Designing a nanobody against a beta-hydroxyacyl-ACP dehydratase

The target is beta-hydroxyacyl-ACP dehydratase from unclassified Spirochaetota: MNELWHFLKNLTETDAHGISAETRLETGSLWFDGHFPGSPILPGIAQIAIVSDVLKEHAKRNSRDIAISGISRVRFRQFVRPGDTLQVTVTPDKHDPSVYKFRVLCNGQIACNGLMATAPRTRS

The starting nanobody, numbered sequentially along its chain: QVQLVESGGGLVQAGGSLRLSCAASGSISSARGLGWYRQAPGKQRELVAAILGDNPKDYADSVKGRFTLSRDNAKNTVYLQMNSLKPEDTAVYYCNVLLRRNYWGQGTQVTVSS

The predicted pose of the binder on its target:
């Protein structure tokens, strides 16, 4: 329980350029602590961190080491609760492939969306 | 176990500035994310400003250009510089640090009078 914050499953390329992955939020996850008593809701920063992990894991599987160089236009559309399954999709921008449009779906509906920029990690 | 203590809130006239500090009792250098949330009366808590672990920052549209989020890992402290304050910025401001678990401060009141 306290040892794990999430696992990505089914990380795949959905078309020539899209990336999809999913994760289930365990009911005992400490990422719900203090937010809020009696009504556990996943904090927005945790959702952004999960998107970051999708991009980094995909890069790692392709022998790349990346950093997140920017986030922008992030919007939260609905609450995410313990036991929910999140589907994360990221699609590169057609004009700048280092920038990704991301969507976090909670049970088929948008919970979070925005832009995430990547860059090669310079020290690696 | 990390504890977060916010300070720097208070009453300020519109157009004024405040600097919020959030002192952590442990290291924040490995945080997955950190930032500030706020909750106005009768509203849900909203994200104001966030740093993701590789130092990208994002801000709510309503505060862009007026608020600056920063951190000092040597002091285990997160800051929110709030300039050109407006009455609609009135809220309780909460520090949040995401490590292996989610940590919250107790909140500091910011009140902006017209």
């Amino acid at each position: 329980m306290n040892e794990l914050w999430h696992f990505l499953k089914n990380l795949t390329e959905t078309d020539a350029h899209g990336i999809s992955a999913e994760t289930r939020l365990e009911t005992g996850s400490l990422w719900f602590d203090g937010h809020f008593p009696g009504s556990p809701i996943l904090p927005g920063i945790a959702q952004i961190a999960i998107v970051s992990d999708v991009l980094k894991e995909h890069a790692k599987r392709n022998s790349r080491d990346i950093a997140i160089s920017g986030i922008s236009r992030v919007r939260f559309r609905q609450f995410v609760r313990p036991g929910d399954t999140l589907q994360v999709t990221v699609t590169p921008d057609k004009h700048d492939p280092s920038v990704y449009k991301f969507r976090v779906l909670c049970n088929g509906q948008i919970a979070c969306n925005g832009l995430m920029a990547t860059a090669p990690r310079t020290r690696s | 176990q990390v504890q977060l203590v916010e300070s720097g809130g208070g009453l300020v006239q519109a157009g004024g500035s405040l600097r919020l500090s959030c002192a952590a009792s442990g290291s924040i250098s490995s945080a997955r994310g950190l930032g500030w949330y706020r909750q106005a009366p009768g509203k849900q808590r909203e994200l104001v400003a966030a740093i993701l672990g590789d130092n990208p920052k994002d801000y709510a549209d309503s505060v862009k250009g007026r608020f600056t989020l920063s951190r000092d890992n040597a002091k285990n402290t997160v800051y929110l510089q709030m300039n050109s304050l407006k009455p609609e910025d009135t809220a309780v401001y909460y520090c949040n640090v995401l490590l292996r678990r989610n940590y919250w401060g107790q909140g500091t009141q910011v009140t902006v009078s017209s």

All structures and binding effects here are computed, not measured.

What does L98R do to the starting design, our first reference? The binder's L98, in CDR3, rests against target W31, I45 and A46.

Prediction: Binding weakens sharply, and the variant cannot be placed reliably on the target. A long, charged side chain probably suits this hydrophobic patch poorly.

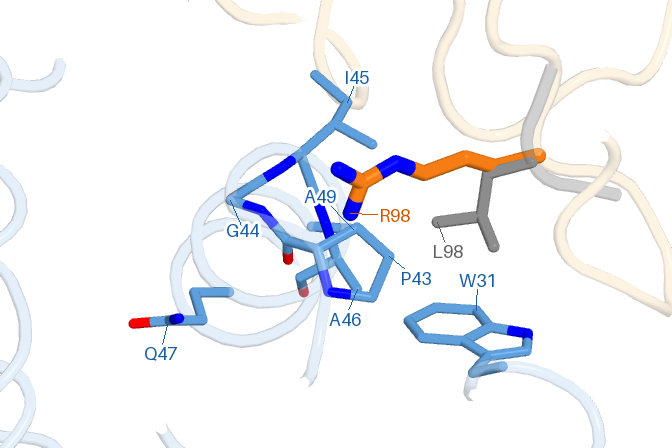
L98R near target W31, I45 and A46, with the old side chain gray, the new one orange and target residues blue. Throughout, dashed lines are the polar contacts of just the one model drawn; some don't hold up in repeat predictions, and the text doesn't count them.

How does L52F/D58K/N96Q/R101V fare? In CDR2, L52 meets target I48 and I71, and D58 also meets I71. In CDR3, N96 grazes target I45, while R101 lies against L30 and forms a salt bridge with D33.

Prediction: It comes out far behind, with no dependable binding mode. Valine cannot keep the salt bridge, but any of the four substitutions could be responsible.

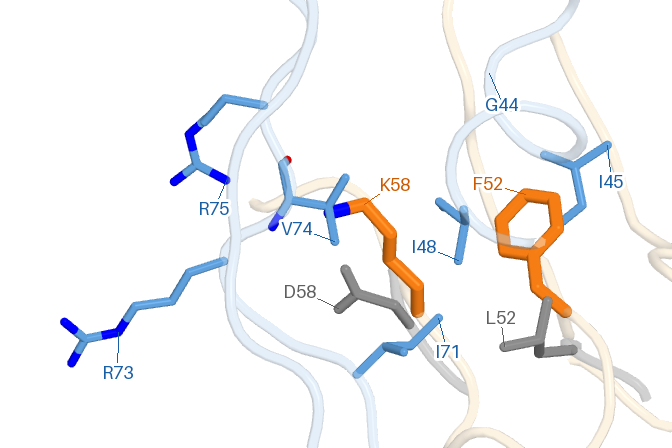
L52F and D58K near target I48, I71 and R75.

What about D54N? This CDR2 aspartate forms salt bridges with target K56 and R121, touches A67 and hydrogen-bonds to the backbone of I68.

Prediction: The variant is superior by the score and becomes the reference. N54 holds no lasting target contact, but binder P56 now also packs against target S69 and I71, and binder R32 hydrogen-bonds to the backbone of target A49. Releasing the salt bridges may let the loop settle more comfortably.

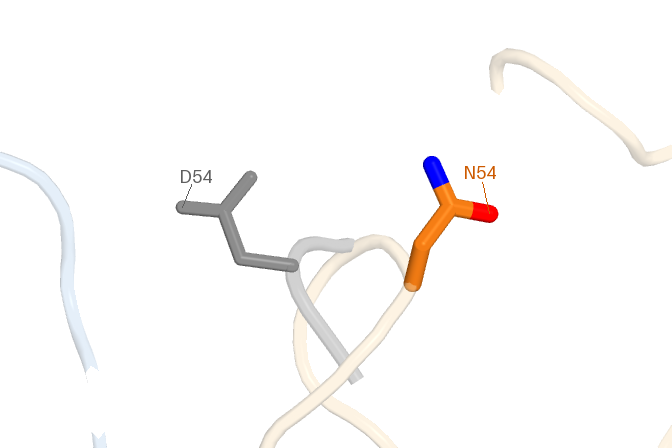
D54N, with no target residue close enough to be drawn.

Where does R32Y/L52W/P56T/L99F lead? R32, in CDR1, bonds to target D53 and the A49 backbone. L52 sits among target I48, A49, I68 and I71, P56 covers the strand from I68 to I71, and L99 brushes W31.

Prediction: This set is expected to hurt badly, and it yields no trustworthy pose. Three new aromatic side chains may crowd the interface, and the salt bridge to D53 is no longer possible. These effects cannot be separated.

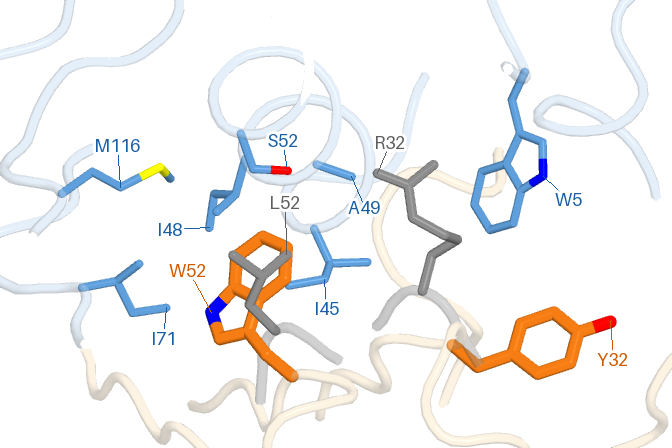
L52W and R32Y near target W5, I48, A49 and I71.

What happens with G33A? The CDR1 glycine only skims target I45.

Prediction: The design is greatly inferior to the reference and has no well-defined placement. Such a faint contact does not explain a loss this large from one added methyl group.

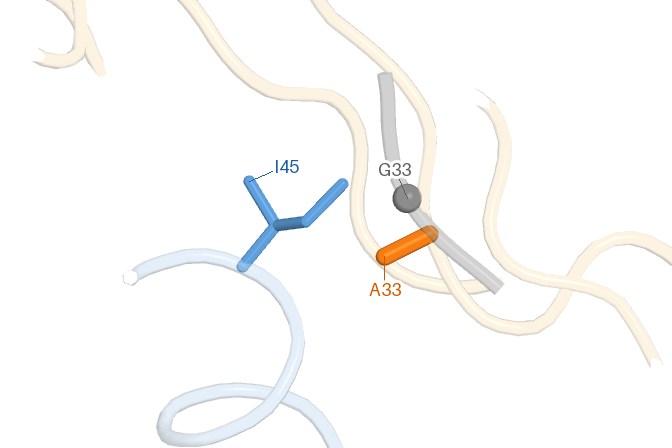
G33A beside target I45.

How does the target respond to P56W? The CDR2 proline lies along target I68, S69, G70 and I71.

Prediction: Binding is much weaker, with no convincing complex. The binder seems to approach this strand closely, leaving little space for tryptophan.

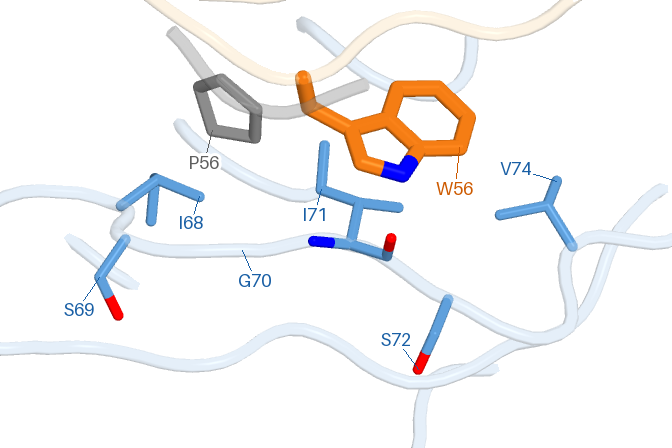
P56W beside the target strand from I68 to S72.

What does N96V change? The binder's N96 makes light contact with target P43 and I45.

Prediction: It comes out behind. V96 has no persistent contact, and although binder L52 gains packing against target M116, binder N102 loses its backbone-to-backbone hydrogen bond with target L30. The asparagine may help hold CDR3 in position.

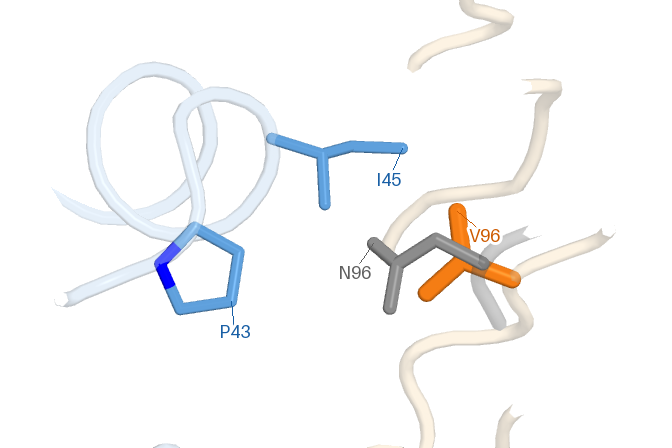
N96V near target P43 and I45.

And N102R? This CDR3 asparagine hydrogen-bonds to the backbones of target L30 and W31, and also packs against W31.

Prediction: The substitution is expected to hurt a great deal, leaving the pose uncertain. Arginine is probably too long for a site where the two backbones meet.

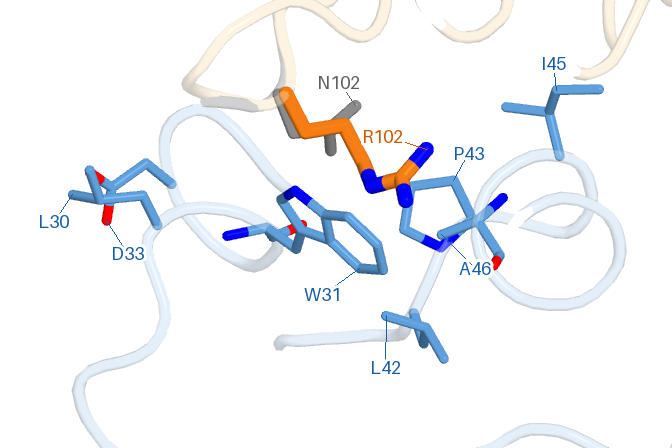
N102R near target L30, W31, D33 and P43.

What comes of G33N/L52D/L98T/R101H? G33 skims target I45, L52 contacts the patch around I48 and I71, L98 meets W31, I45 and A46, and R101 touches L30 and pairs with D33.

Prediction: The variant falls far behind and finds no reliable position. Putting polar residues in place of two leucines on hydrophobic surfaces is a plausible cause, though the other substitutions may contribute.

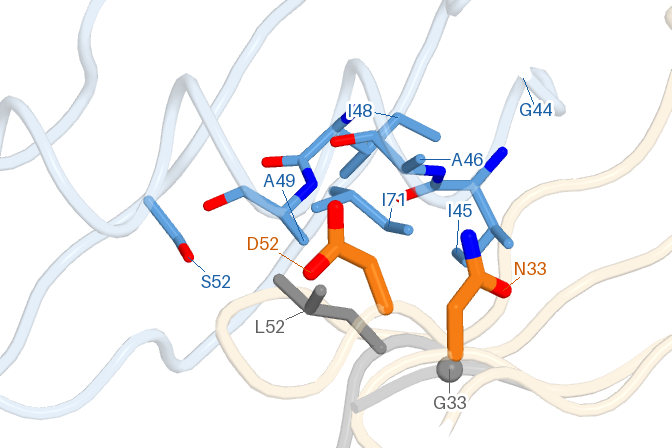
L52D and G33N near target I45, I48 and I71.

How does R32W/L99W/R100W/N102I compare? R32 bonds to target D53 and A49, L99 brushes W31, R100 brushes L30 and W31, and N102 hydrogen-bonds to the backbones of those same two residues.

Prediction: It is far inferior by the score, without a credible pose. Three tryptophans add considerable bulk while polar side chains disappear, so no single substitution can be blamed.

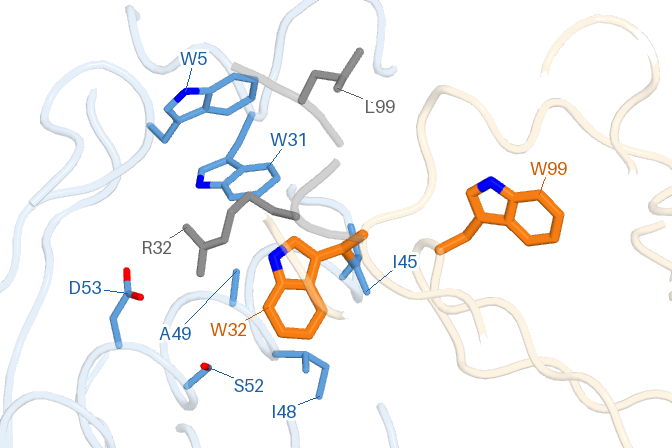
R32W and L99W near target W5, W31 and D53.

What does R32A do? The arginine supplies the salt bridge to target D53 and a hydrogen bond to the A49 backbone.

Prediction: Binding weakens greatly, and the placement becomes unreliable. Alanine adds no bulk, so the loss points to the arginine itself. Its pairing with D53 probably anchors CDR1, which fits the poor showing of both sets with an aromatic residue here.

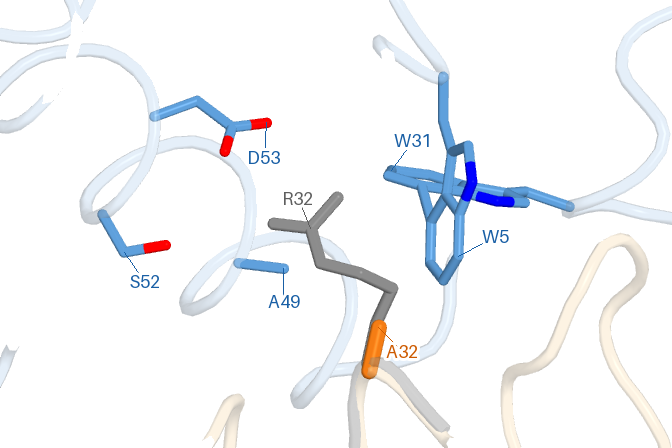
R32A near target A49, S52 and D53.

What is the effect of N96F? The reference still has asparagine here, lightly touching target P43 and I45.

Prediction: The design lands far behind, with no clear binding mode. Both hydrophobic replacements lose, the larger one by more, suggesting that this position suits a compact, polar side chain.

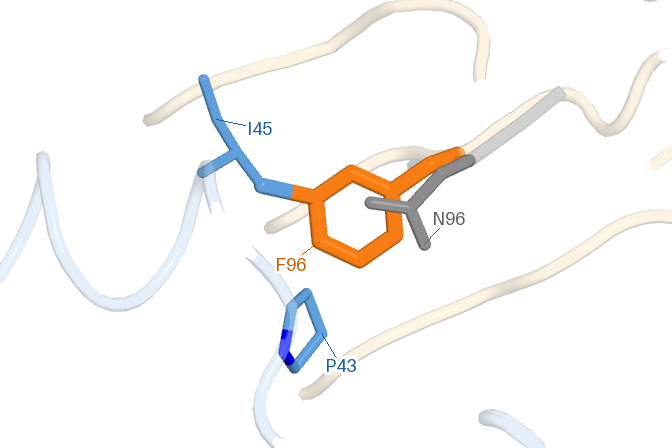
N96F near target P43 and I45.

How does N54E turn out? The binder's N54 has no stable contact with the target.

Prediction: It is expected to hurt severely, and no dependable pose emerges. Asparagine now outranks both acidic residues. A negative charge may be unhelpful here despite the nearby target K56 and R121, though the contacts do not show why.

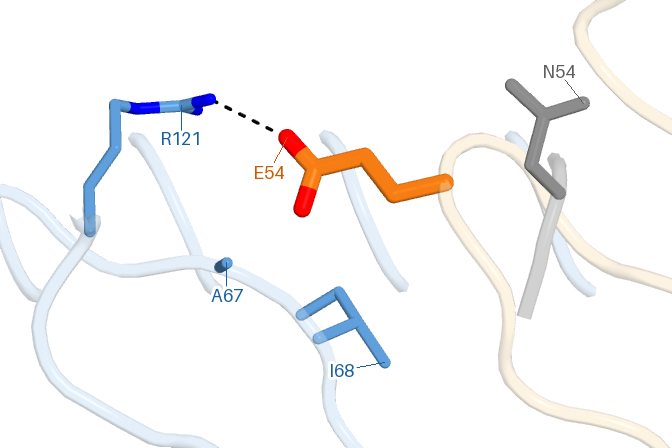
N54E near target A67, I68 and R121.

What follows from G33A/P56A/R100N/N102T? G33 skims target I45, P56 covers I68 to I71, R100 brushes L30 and W31, and N102 bonds to their backbones and leans on W31.

Prediction: The combination comes out ahead and becomes the reference. A33 packs against target I45, A56 keeps G70 and I71, and N100 grazes E3, W5 and W31. T102 packs against target W31 and P43, without the earlier backbone bonds. Elsewhere, binder L47 gains target I45, and binder L52 gains target S52 and M116.

Smaller side chains at binder positions 56, 100 and 102 may allow a closer fit, but none can be credited individually. G33A scored very poorly alone, so its effect appears to depend on the accompanying substitutions.

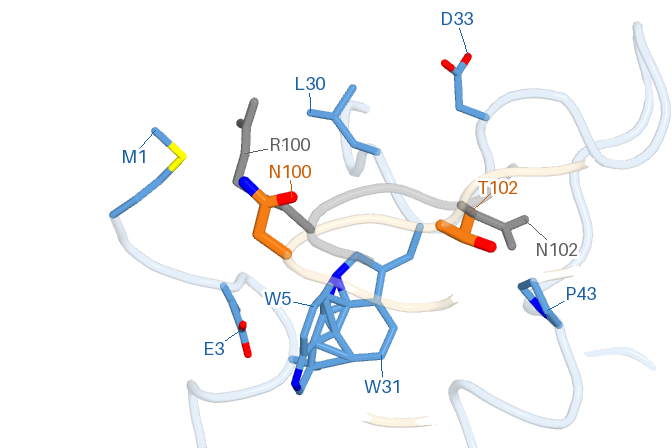
N102T and R100N near target E3, W5, W31 and P43.

What does L98F bring? In the new reference, L98 nestles against target W5, W31, I45 and A46.

Prediction: Binding is much weaker. F98 keeps all those neighbours and adds target A49, so a wider set of contacts need not mean a better design. The ring may fit the space awkwardly.

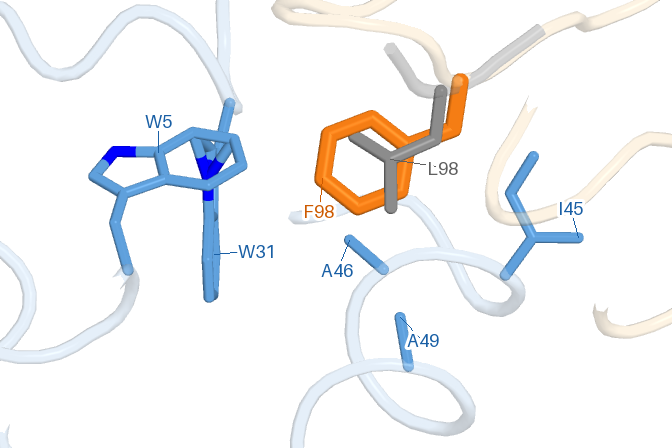
L98F among target W5, W31, I45, A46 and A49.

What about L98I, which gives the residue facing target W5, W31, I45 and A46 a different shape at the same size?

Prediction: This variant is far inferior by the score. I98 retains target W31, I45 and A46 but loses W5. Since arginine and phenylalanine also lose heavily, the site probably favors leucine's particular shape as well as its hydrophobicity.

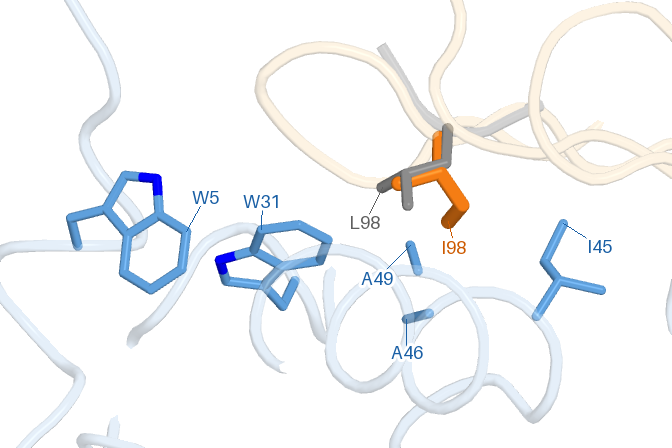
L98I among target W5, W31, I45, A46 and A49.

How does L34M fare? This CDR1 leucine makes only glancing contact with target I45.

Prediction: It is expected to help, and it is carried forward. M34 touches I45 just as lightly, but binder T102 gains the backbone-to-backbone hydrogen bond with target L30, while binder L52 loses contact with target A49. The benefit is probably indirect, perhaps through altered packing beneath the loops.

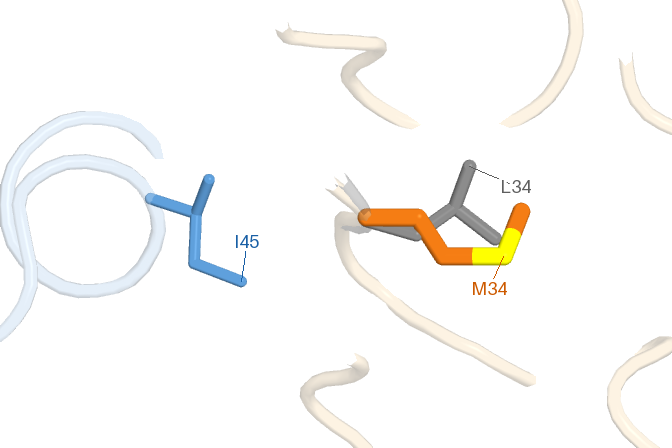
L34M beside target I45.

The best design overall carries G33A/L34M/D54N/P56A/R100N/N102T. It comes out far ahead of the start in the prediction, although its modelled interface is only moderately confident.

Its sequence is: QVQLVESGGGLVQAGGSLRLSCAASGSISSARAMGWYRQAPGKQRELVAAILGNNAKDYADSVKGRFTLSRDNAKNTVYLQMNSLKPEDTAVYYCNVLLNRTYWGQGTQVTVSS

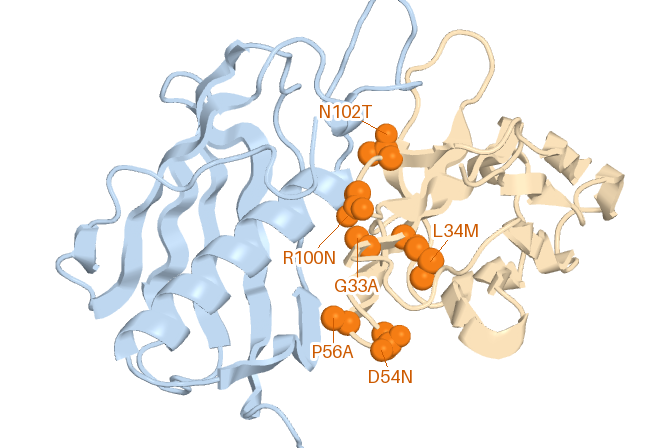
The final complex, with the target pale blue, the binder pale orange and side chains that differ from the start as orange spheres.

For this target, the predictions favor closely fitted hydrophobic contacts flanked by salt bridges. The clearest preferences on the binder are leucine at 98, against target W31 and A46, arginine at 32, paired with target D53, and asparagine at 96, beside target I45. The best design also keeps binder L52 on target I48, I68 and I71, D58 along I71 to V74, and R101 paired with D33, though these three were only changed in groups.

Compact residues appear to suit binder position 56, over target G70 and I71, and position 102, beside L30 and W31. Neutral asparagine is favored at binder position 54 and methionine at 34, while alanine at 33 is supported only in combination. The untested framework supplies further contacts: binder Y37 with the backbone of target G44 and I45, Q44 with F79, R45 with F36, L47 with F76, D61 with R75, and W104 with G34, H35 and P43.

The predictions argue against large side chains at binder positions 56, 96 and 102, an acid at 54, removing R32, and replacing L98, even with a close chemical relative.